# Minibinder substitutions against a Bacteroidota FMN-binding protein

Target FMN-binding protein: MPKTLKKRIDKTLKGHFDTELVQMEPIIIPEDLSNKLPESFLTERLFRLINDDNELGYAYVGKAPSLSEYFDFMVIFNRDLMVVHSKVLIYREDYGGEIGSKRWLRQFEGASPGQAFIINHDIMAISGATISVNAMTLAINELLDCFKTLSENNVL

Starting minibinder: NEYVELAKKLLEIQKKKKEELEKNGINSEEYKRLFEEGLKTYEKAIANNPIPILIEKLFGEYDLLEDAKDDDDEEKIEKAEKIIRVLERVIASN

Predicted complex (target, then binder):
Amino acid sequence: MPKTLKKRIDKTLKGHFDTELVQMEPIIIPEDLSNKLPESFLTERLFRLINDDNELGYAYVGKAPSLSEYFDFMVIFNRDLMVVHSKVLIYREDYGGEIGSKRWLRQFEGASPGQAFIINHDIMAISGATISVNAMTLAINELLDCFKTLSENNVL
Amino acid sequence: NEYVELAKKLLEIQKKKKEELEKNGINSEEYKRLFEEGLKTYEKAIANNPIPILIEKLFGEYDLLEDAKDDDDEEKIEKAEKIIRVLERVIASN
């Protein structure tokens, strides 16, 4: 894991849980589920969050395309598999970084497995960032669908 | 349409600016020219955005600025600060 990405993850966890003592344990996807999940989900991107043997929930660290690059993002789920936080960790374009706004990202809070967001219905579009807004929303929808599959198969 | 053309222009400037930064550093006169050209193009692209949208862009840039300062990334600090100034100017003009 790159140093900058690790630093941004740690800051996000500290900010959300108000402690530096959050451990990330990779979740191993059972082989019999590998063909039911997107290939991107089969790499070490899903983590159990632990504070001194207490399970706090889960984190997903993903990538989504922007206009000419990609950006890294993180989603935090509580133990009930509800989205409680999201953060754009690294953004690589000169413009359109407003998708990292805490106010815009709050729109995803409360989402549960199997839920899907629709641009301009559930999620406010941001003028001048259409590709990134679409990509982030689609990535969240895919993630929520994956969490439904994992939950139904007792991985989470 | 005009947003598509402005977006293409911003992308072209971004690519040239990145190449110039890598080759000649942040103090290059051509880097500075490309940076200012990018800011002027950006200001034109956002000039007609509603205030609530401009405010979301501003909060996004403050978050990026915080990250850049944590990294001590001189280029990203300057970029965020100048974009914030453009956004504040456009907001004040409405």

The site on the target included a loop carrying Tyr91, Asp94 and Tyr95, other loops at Leu67 to Glu69 and Ile126 to Ser127, and a strand from Val88 to Ile90. One target helix presented the basic Lys7, Arg8 and Lys11, and further helical residues included Gly97, Glu98, Gly100 and Arg103. All structures and outcomes here were computed predictions, untested by experiment.

Each candidate was made from the best design so far, the incumbent, and compared with it. Below, residues belong to the binder unless marked as the target's.

(1) Modelling of Lys18 to His, Tyr42 to Val and Phe59 to Trp indicated severely impaired binding. Lys18 had formed a salt bridge with target Glu69, Tyr42 had rested against target Tyr95, and Phe59 against target Arg103. The candidate could not be placed reliably, so its contacts offered no explanation, and it was dropped.

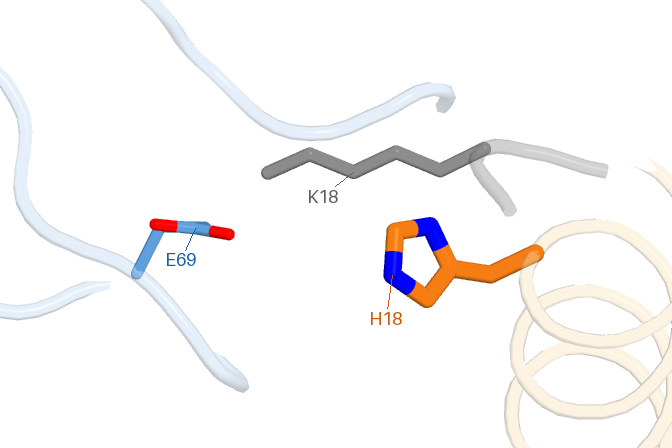
Lys18 to His, overlaid on the earlier pose near target Glu69, with the old side chain gray, the new one orange and the target blue. Throughout, dashed lines are the polar contacts of just the one model drawn; the text goes by what most predictions agree on, which may be fewer bonds.

(2) The predicted outcome of Ile55 to Glu, Asp63 to Phe and Asp67 to Gln was a gain in binding. All three lay in helix 3. Asp63 had touched target Lys102, whereas Phe63 lay against target Val88, Tyr91 and Gly100, a plausible seat for a nonpolar ring. Gln67 gave up salt bridges to target Arg8 and Lys87 but still met that arginine, adding a hydrogen bond from its own backbone. Glu55 only grazed target Arg103. This candidate became the incumbent.

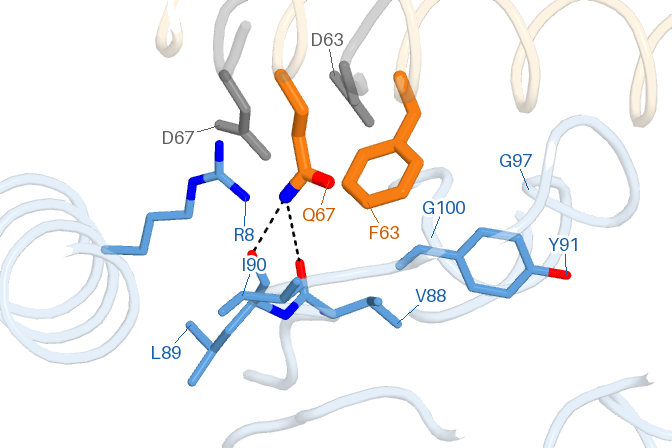
Asp63 to Phe and Asp67 to Gln, with target Arg8, Val88, Tyr91 and Gly100.

(3) Bearing the Leu11 to Ile substitution, the binder was predicted to bind more strongly. Both side chains met target Leu67 from helix 1, so the contacts did not explain the gain, though the different branching may have fitted better. Ile11 was carried forward.

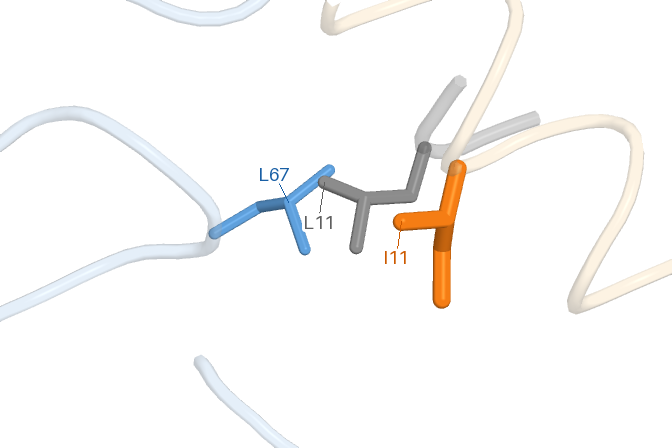
Leu11 to Ile beside target Leu67.

(4) The binder bearing Ala45 to Leu was expected to engage the target about as tightly as the incumbent did. Neither residue at this helix 2 position made lasting contact with the target, which probably left the added bulk nothing to contribute. Ala45 stayed.

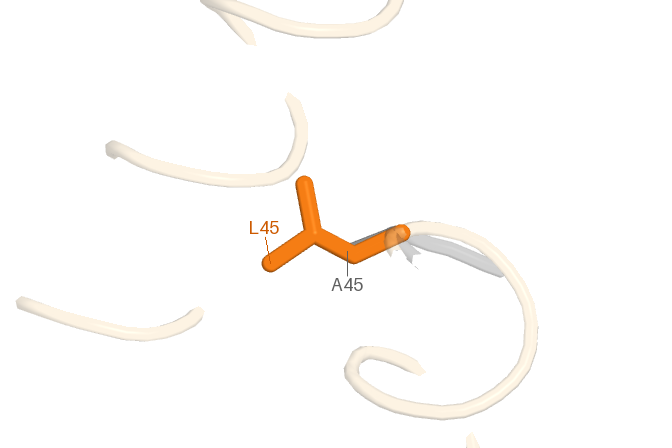
Ala45 to Leu, with no target residue close enough to draw.

(5) For Leu39 to Ala, Tyr42 to Arg and Lys79 to Pro, modelling gave greatly impaired binding. Tyr42 and, marginally, Leu39 had contacted target Tyr95, while Lys79 had paired with target Asp94. No dependable pose emerged. Losing the aromatic ring or placing proline in helix 4 could each have been responsible, and the incumbent stood.

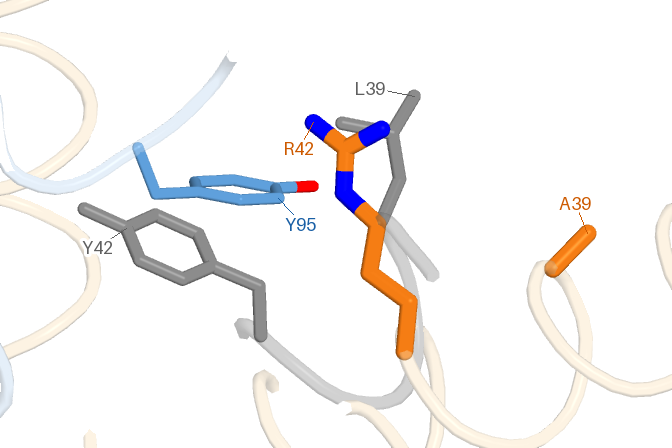
Tyr42 to Arg and Leu39 to Ala, overlaid on the earlier pose near target Tyr95.

(6) The computed outcome of Tyr3 to Thr, Leu64 to Lys and Gln67 to Phe was a loss of binding. Thr3 lost a hydrogen bond to the backbone of target Gly128. Lys64 traded contact with target Gly97 for hydrogen bonds to the target backbone at Asp94 and Gly96. Phe67 lay against target Arg8, Lys87 and Leu89 but lacked the glutamine's hydrogen bonds to target Arg8 and Tyr91. The new contacts apparently did not compensate, and nothing was kept.

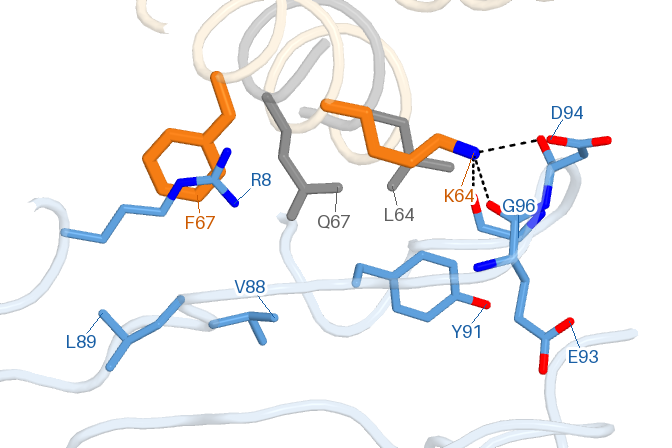
Gln67 to Phe and Leu64 to Lys, with target Arg8, Leu89, Tyr91, Asp94 and Gly96.

(7) Bearing Gln67 to Asp alone, the binder was predicted to bind far less strongly. Aspartate restored a salt bridge to target Arg8 but lost the hydrogen bond to the backbone of target Tyr91, and helix 1 contacts also rearranged. Glutamine's longer reach and ability to donate a hydrogen bond seemed to matter more than charge pairing. This reversal suggested that Gln67 had contributed to the gain in candidate 2, and it was retained.

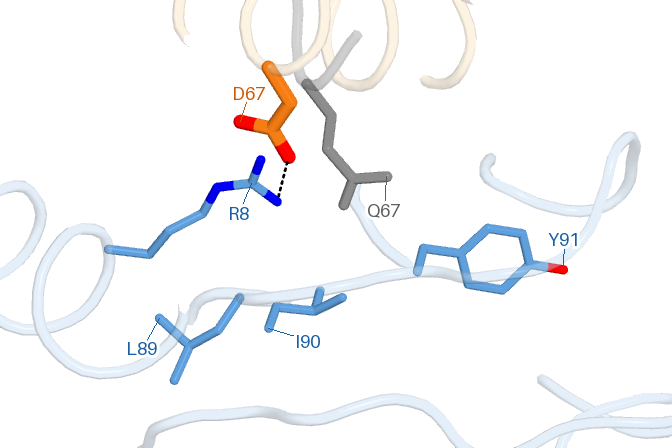
Gln67 to Asp, with target Arg8, Leu89, Ile90 and Tyr91.

(8) The binder bearing Lys17 to Glu, Phe63 to Asp and Gln67 to Asp was modelled as engaging the target much less tightly than the incumbent. Glu17 replaced a salt bridge to target Asp94 with a nearby like charge. Asp63 left the ring's nonpolar seat for target Lys102, and Asp67 again missed the backbone of target Tyr91. Because Asp67 alone had been so costly, the share of the other two was unclear. All were discarded.

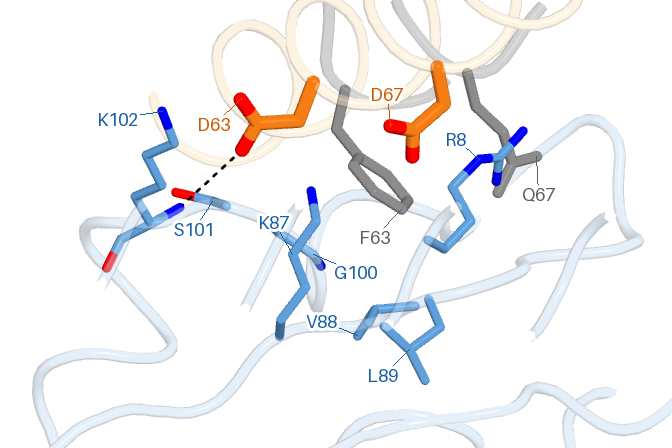
Gln67 to Asp and Phe63 to Asp, with target Arg8, Lys87, Val88 and Lys102.

(9) Modelling of Tyr3 to Glu, Lys17 to His and Tyr42 to Leu showed sharply impaired binding. Glu3 lost the bond to target Gly128, His17 made no salt bridge with target Asp94, and Leu42 scarcely reached target Tyr95. Each substitution thinned a contact, so none could be singled out, and the incumbent remained.

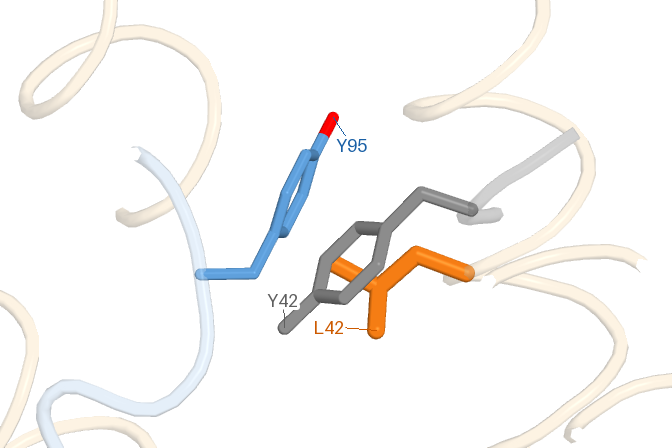
Tyr42 to Leu beside target Tyr95.

(10) The predicted outcome of Glu61 to Arg was a loss of binding. Glu61, in helix 3, had only brushed target Asp94 and Tyr95. Arginine gained a hydrogen bond to the backbone of that aspartate, but Lys18 lost its links to target Ser68 and Glu69, and Gln14 left target Leu67. The long side chain may have been accommodated at the expense of helix 1. It was not kept.

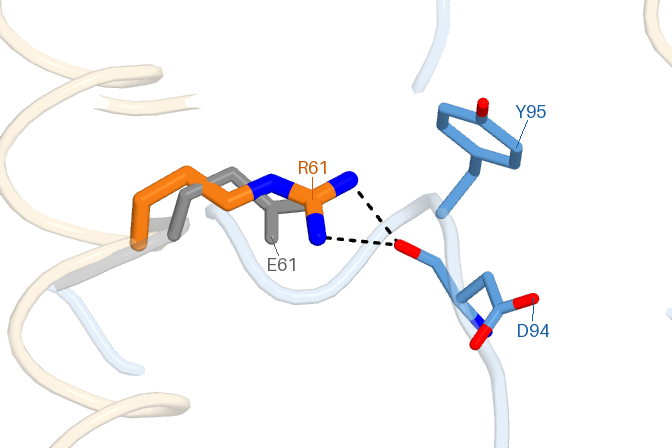
Glu61 to Arg, with target Asp94 and Tyr95.

(11) Bearing Phe35 to His, the binder was expected to bind less strongly. Phe35, in helix 2, had lightly touched target Asp94, and histidine made no stable contact. Ile83 also parted from target Asp94, and Lys18 from target Ser68, so the more hydrophobic ring perhaps supported the interface indirectly. Phe35 stayed.

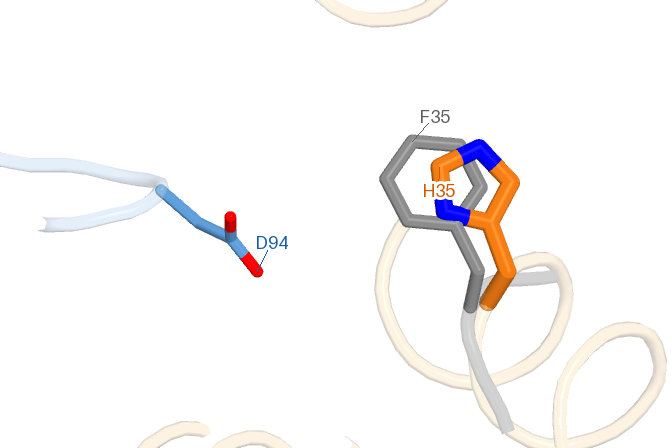
Phe35 to His near target Asp94.

(12) The binder bearing Lys18 to Glu, Lys57 to Phe and Phe63 to Tyr was predicted to engage the target far less tightly than the incumbent. Glu18 lost hold of target Ser68 and Glu69, as might follow from putting one acid near another. Phe57 lay against target Glu98 and Ala125 without the lysine's polar bonds. Tyr63 kept most of the ring's contacts and added a hydrogen bond to the backbone of target Val88. The charge reversal was a plausible but unisolated cause, and the candidate was dropped.

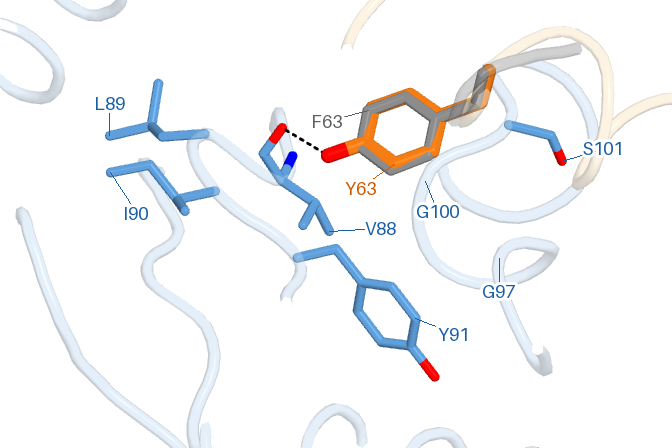
Phe63 to Tyr, with target Val88, Tyr91, Gly97 and Gly100.

(13) For Ile46 to Thr, Lys57 to Ala and Glu61 to Gln, modelling indicated improved binding. Thr46 gave helix 2 a new contact with target Ile126. Gln61 hydrogen-bonded to the backbone of target Asp94 and removed a negative charge near it, with less bulk than arginine. Ala57 surrendered a salt bridge to target Glu98 and a hydrogen bond to target Ser127, which appeared dispensable in this combination. All three passed into the new incumbent, their separate effects unknown.

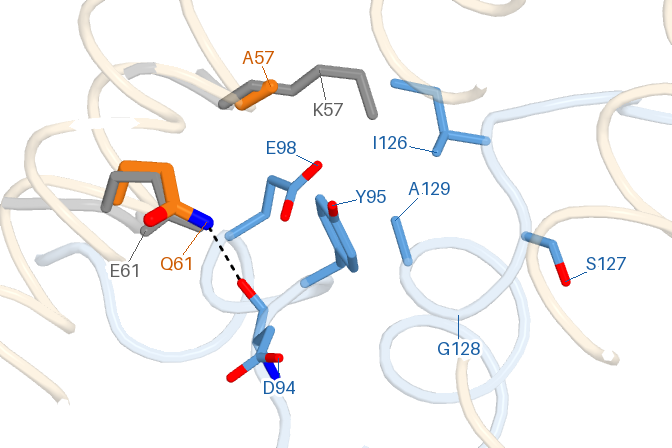
Lys57 to Ala and Glu61 to Gln, with target Asp94, Tyr95, Glu98 and Ser127.

(14) The computed outcome of Leu10 to Phe, Glu56 to Tyr and Ala57 to Ile was a large loss of binding. Phe10 still met target Tyr95, which Ile57 now also touched. Tyr56 lost the salt bridge to target Arg103 and lay against target Glu98 instead. The binder shifted on the target, possibly crowded by three larger side chains, and none was adopted.

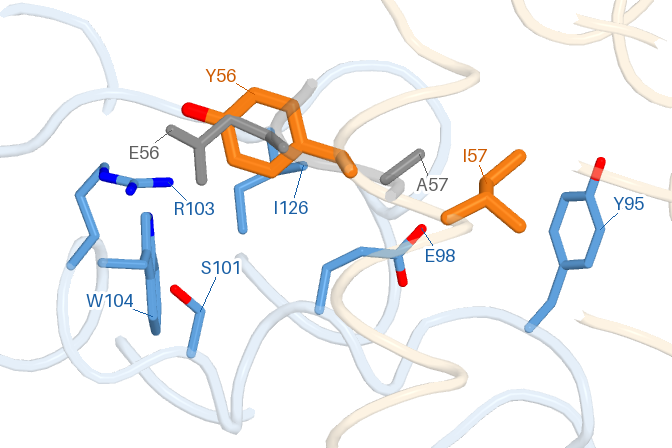
Glu56 to Tyr and Ala57 to Ile, with target Tyr95, Glu98 and Arg103.

(15) Bearing Phe59 to Ser, Phe63 to Ile and Gln67 to Asp, the binder was predicted to bind less strongly. Ser59 no longer reached target Arg103, Ile63 touched only target Gly100 and Ser101, and Asp67 again lacked the bond to target Tyr91. New links from Asp70 and Asp71 to target Lys7 may have made the loss milder than with Asp67 alone, although the incumbent also differed. The candidate was set aside.

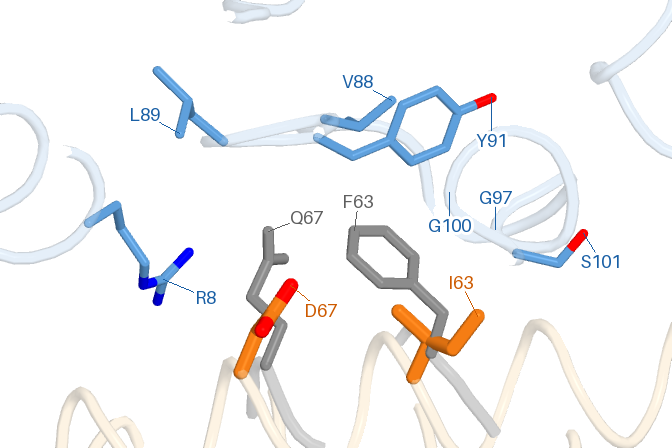
Phe63 to Ile and Gln67 to Asp, with target Arg8, Tyr91, Gly100 and Ser101.

(16) The binder bearing Leu10 to Phe, Phe63 to Met and Lys79 to Glu was expected to engage the target much less tightly than the incumbent. It had no trustworthy pose from which to read contacts. Reversing the charge that had paired with target Asp94, removing the ring at 63 or enlarging residue 10 could each have contributed. The incumbent was unchanged.

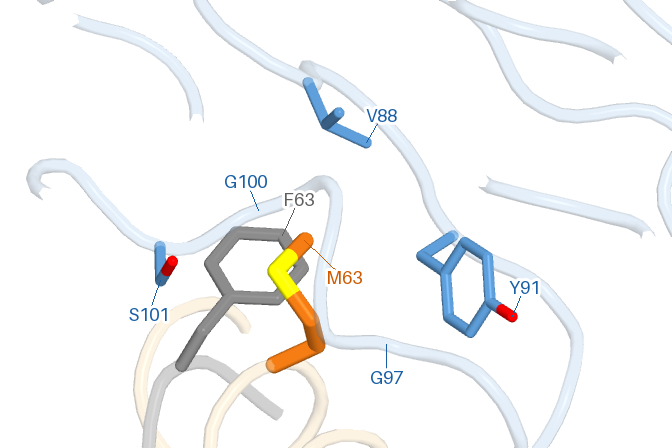
Phe63 to Met, with target Val88, Tyr91, Gly97 and Gly100.

The best design overall was candidate 13: NEYVELAKKLIEIQKKKKEELEKNGINSEEYKRLFEEGLKTYEKATANNPIPILEEALFGQYFLLEQAKDDDDEEKIEKAEKIIRVLERVIASN

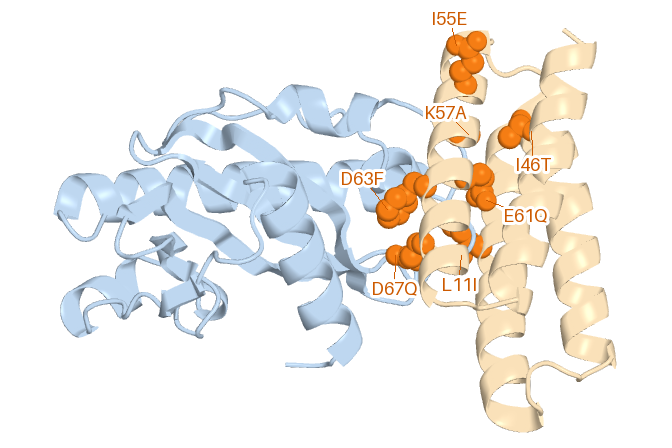
The final complex, with the target pale blue, the binder pale orange and side chains that differ from the start as orange spheres.

This design carried Ile11, Thr46, Glu55, Ala57, Gln61, Phe63 and Gln67. It had a confidently modelled interface and was predicted to bind far better than the starting design.

On helix 3, the predictions favored a neutral amide at 67 that reached both target Arg8 and the backbone of target Tyr91. Single substitutions also supported isoleucine over leucine at 11, against target Leu67, and phenylalanine over histidine at 35. With less certainty, grouped substitutions favored phenylalanine at 63 against target Val88 and Tyr91, glutamine at 61, threonine at 46, a small residue at 57, and retention of Tyr42, Phe59 and Leu64 for packing.

The favored charges complemented the target: Lys17 and Lys79 at target Asp94, Lys18 at target Glu69, and Glu56 at target Arg103. Asp70 and Asp71, never varied, faced the target's basic helix. The predictions argued against aspartate at 67 and arginine at 61, even though each gained an interaction, and against combinations that put acids at 17, 18 or 79, removed the ring at 42, or added bulk at 10, 56 and 57.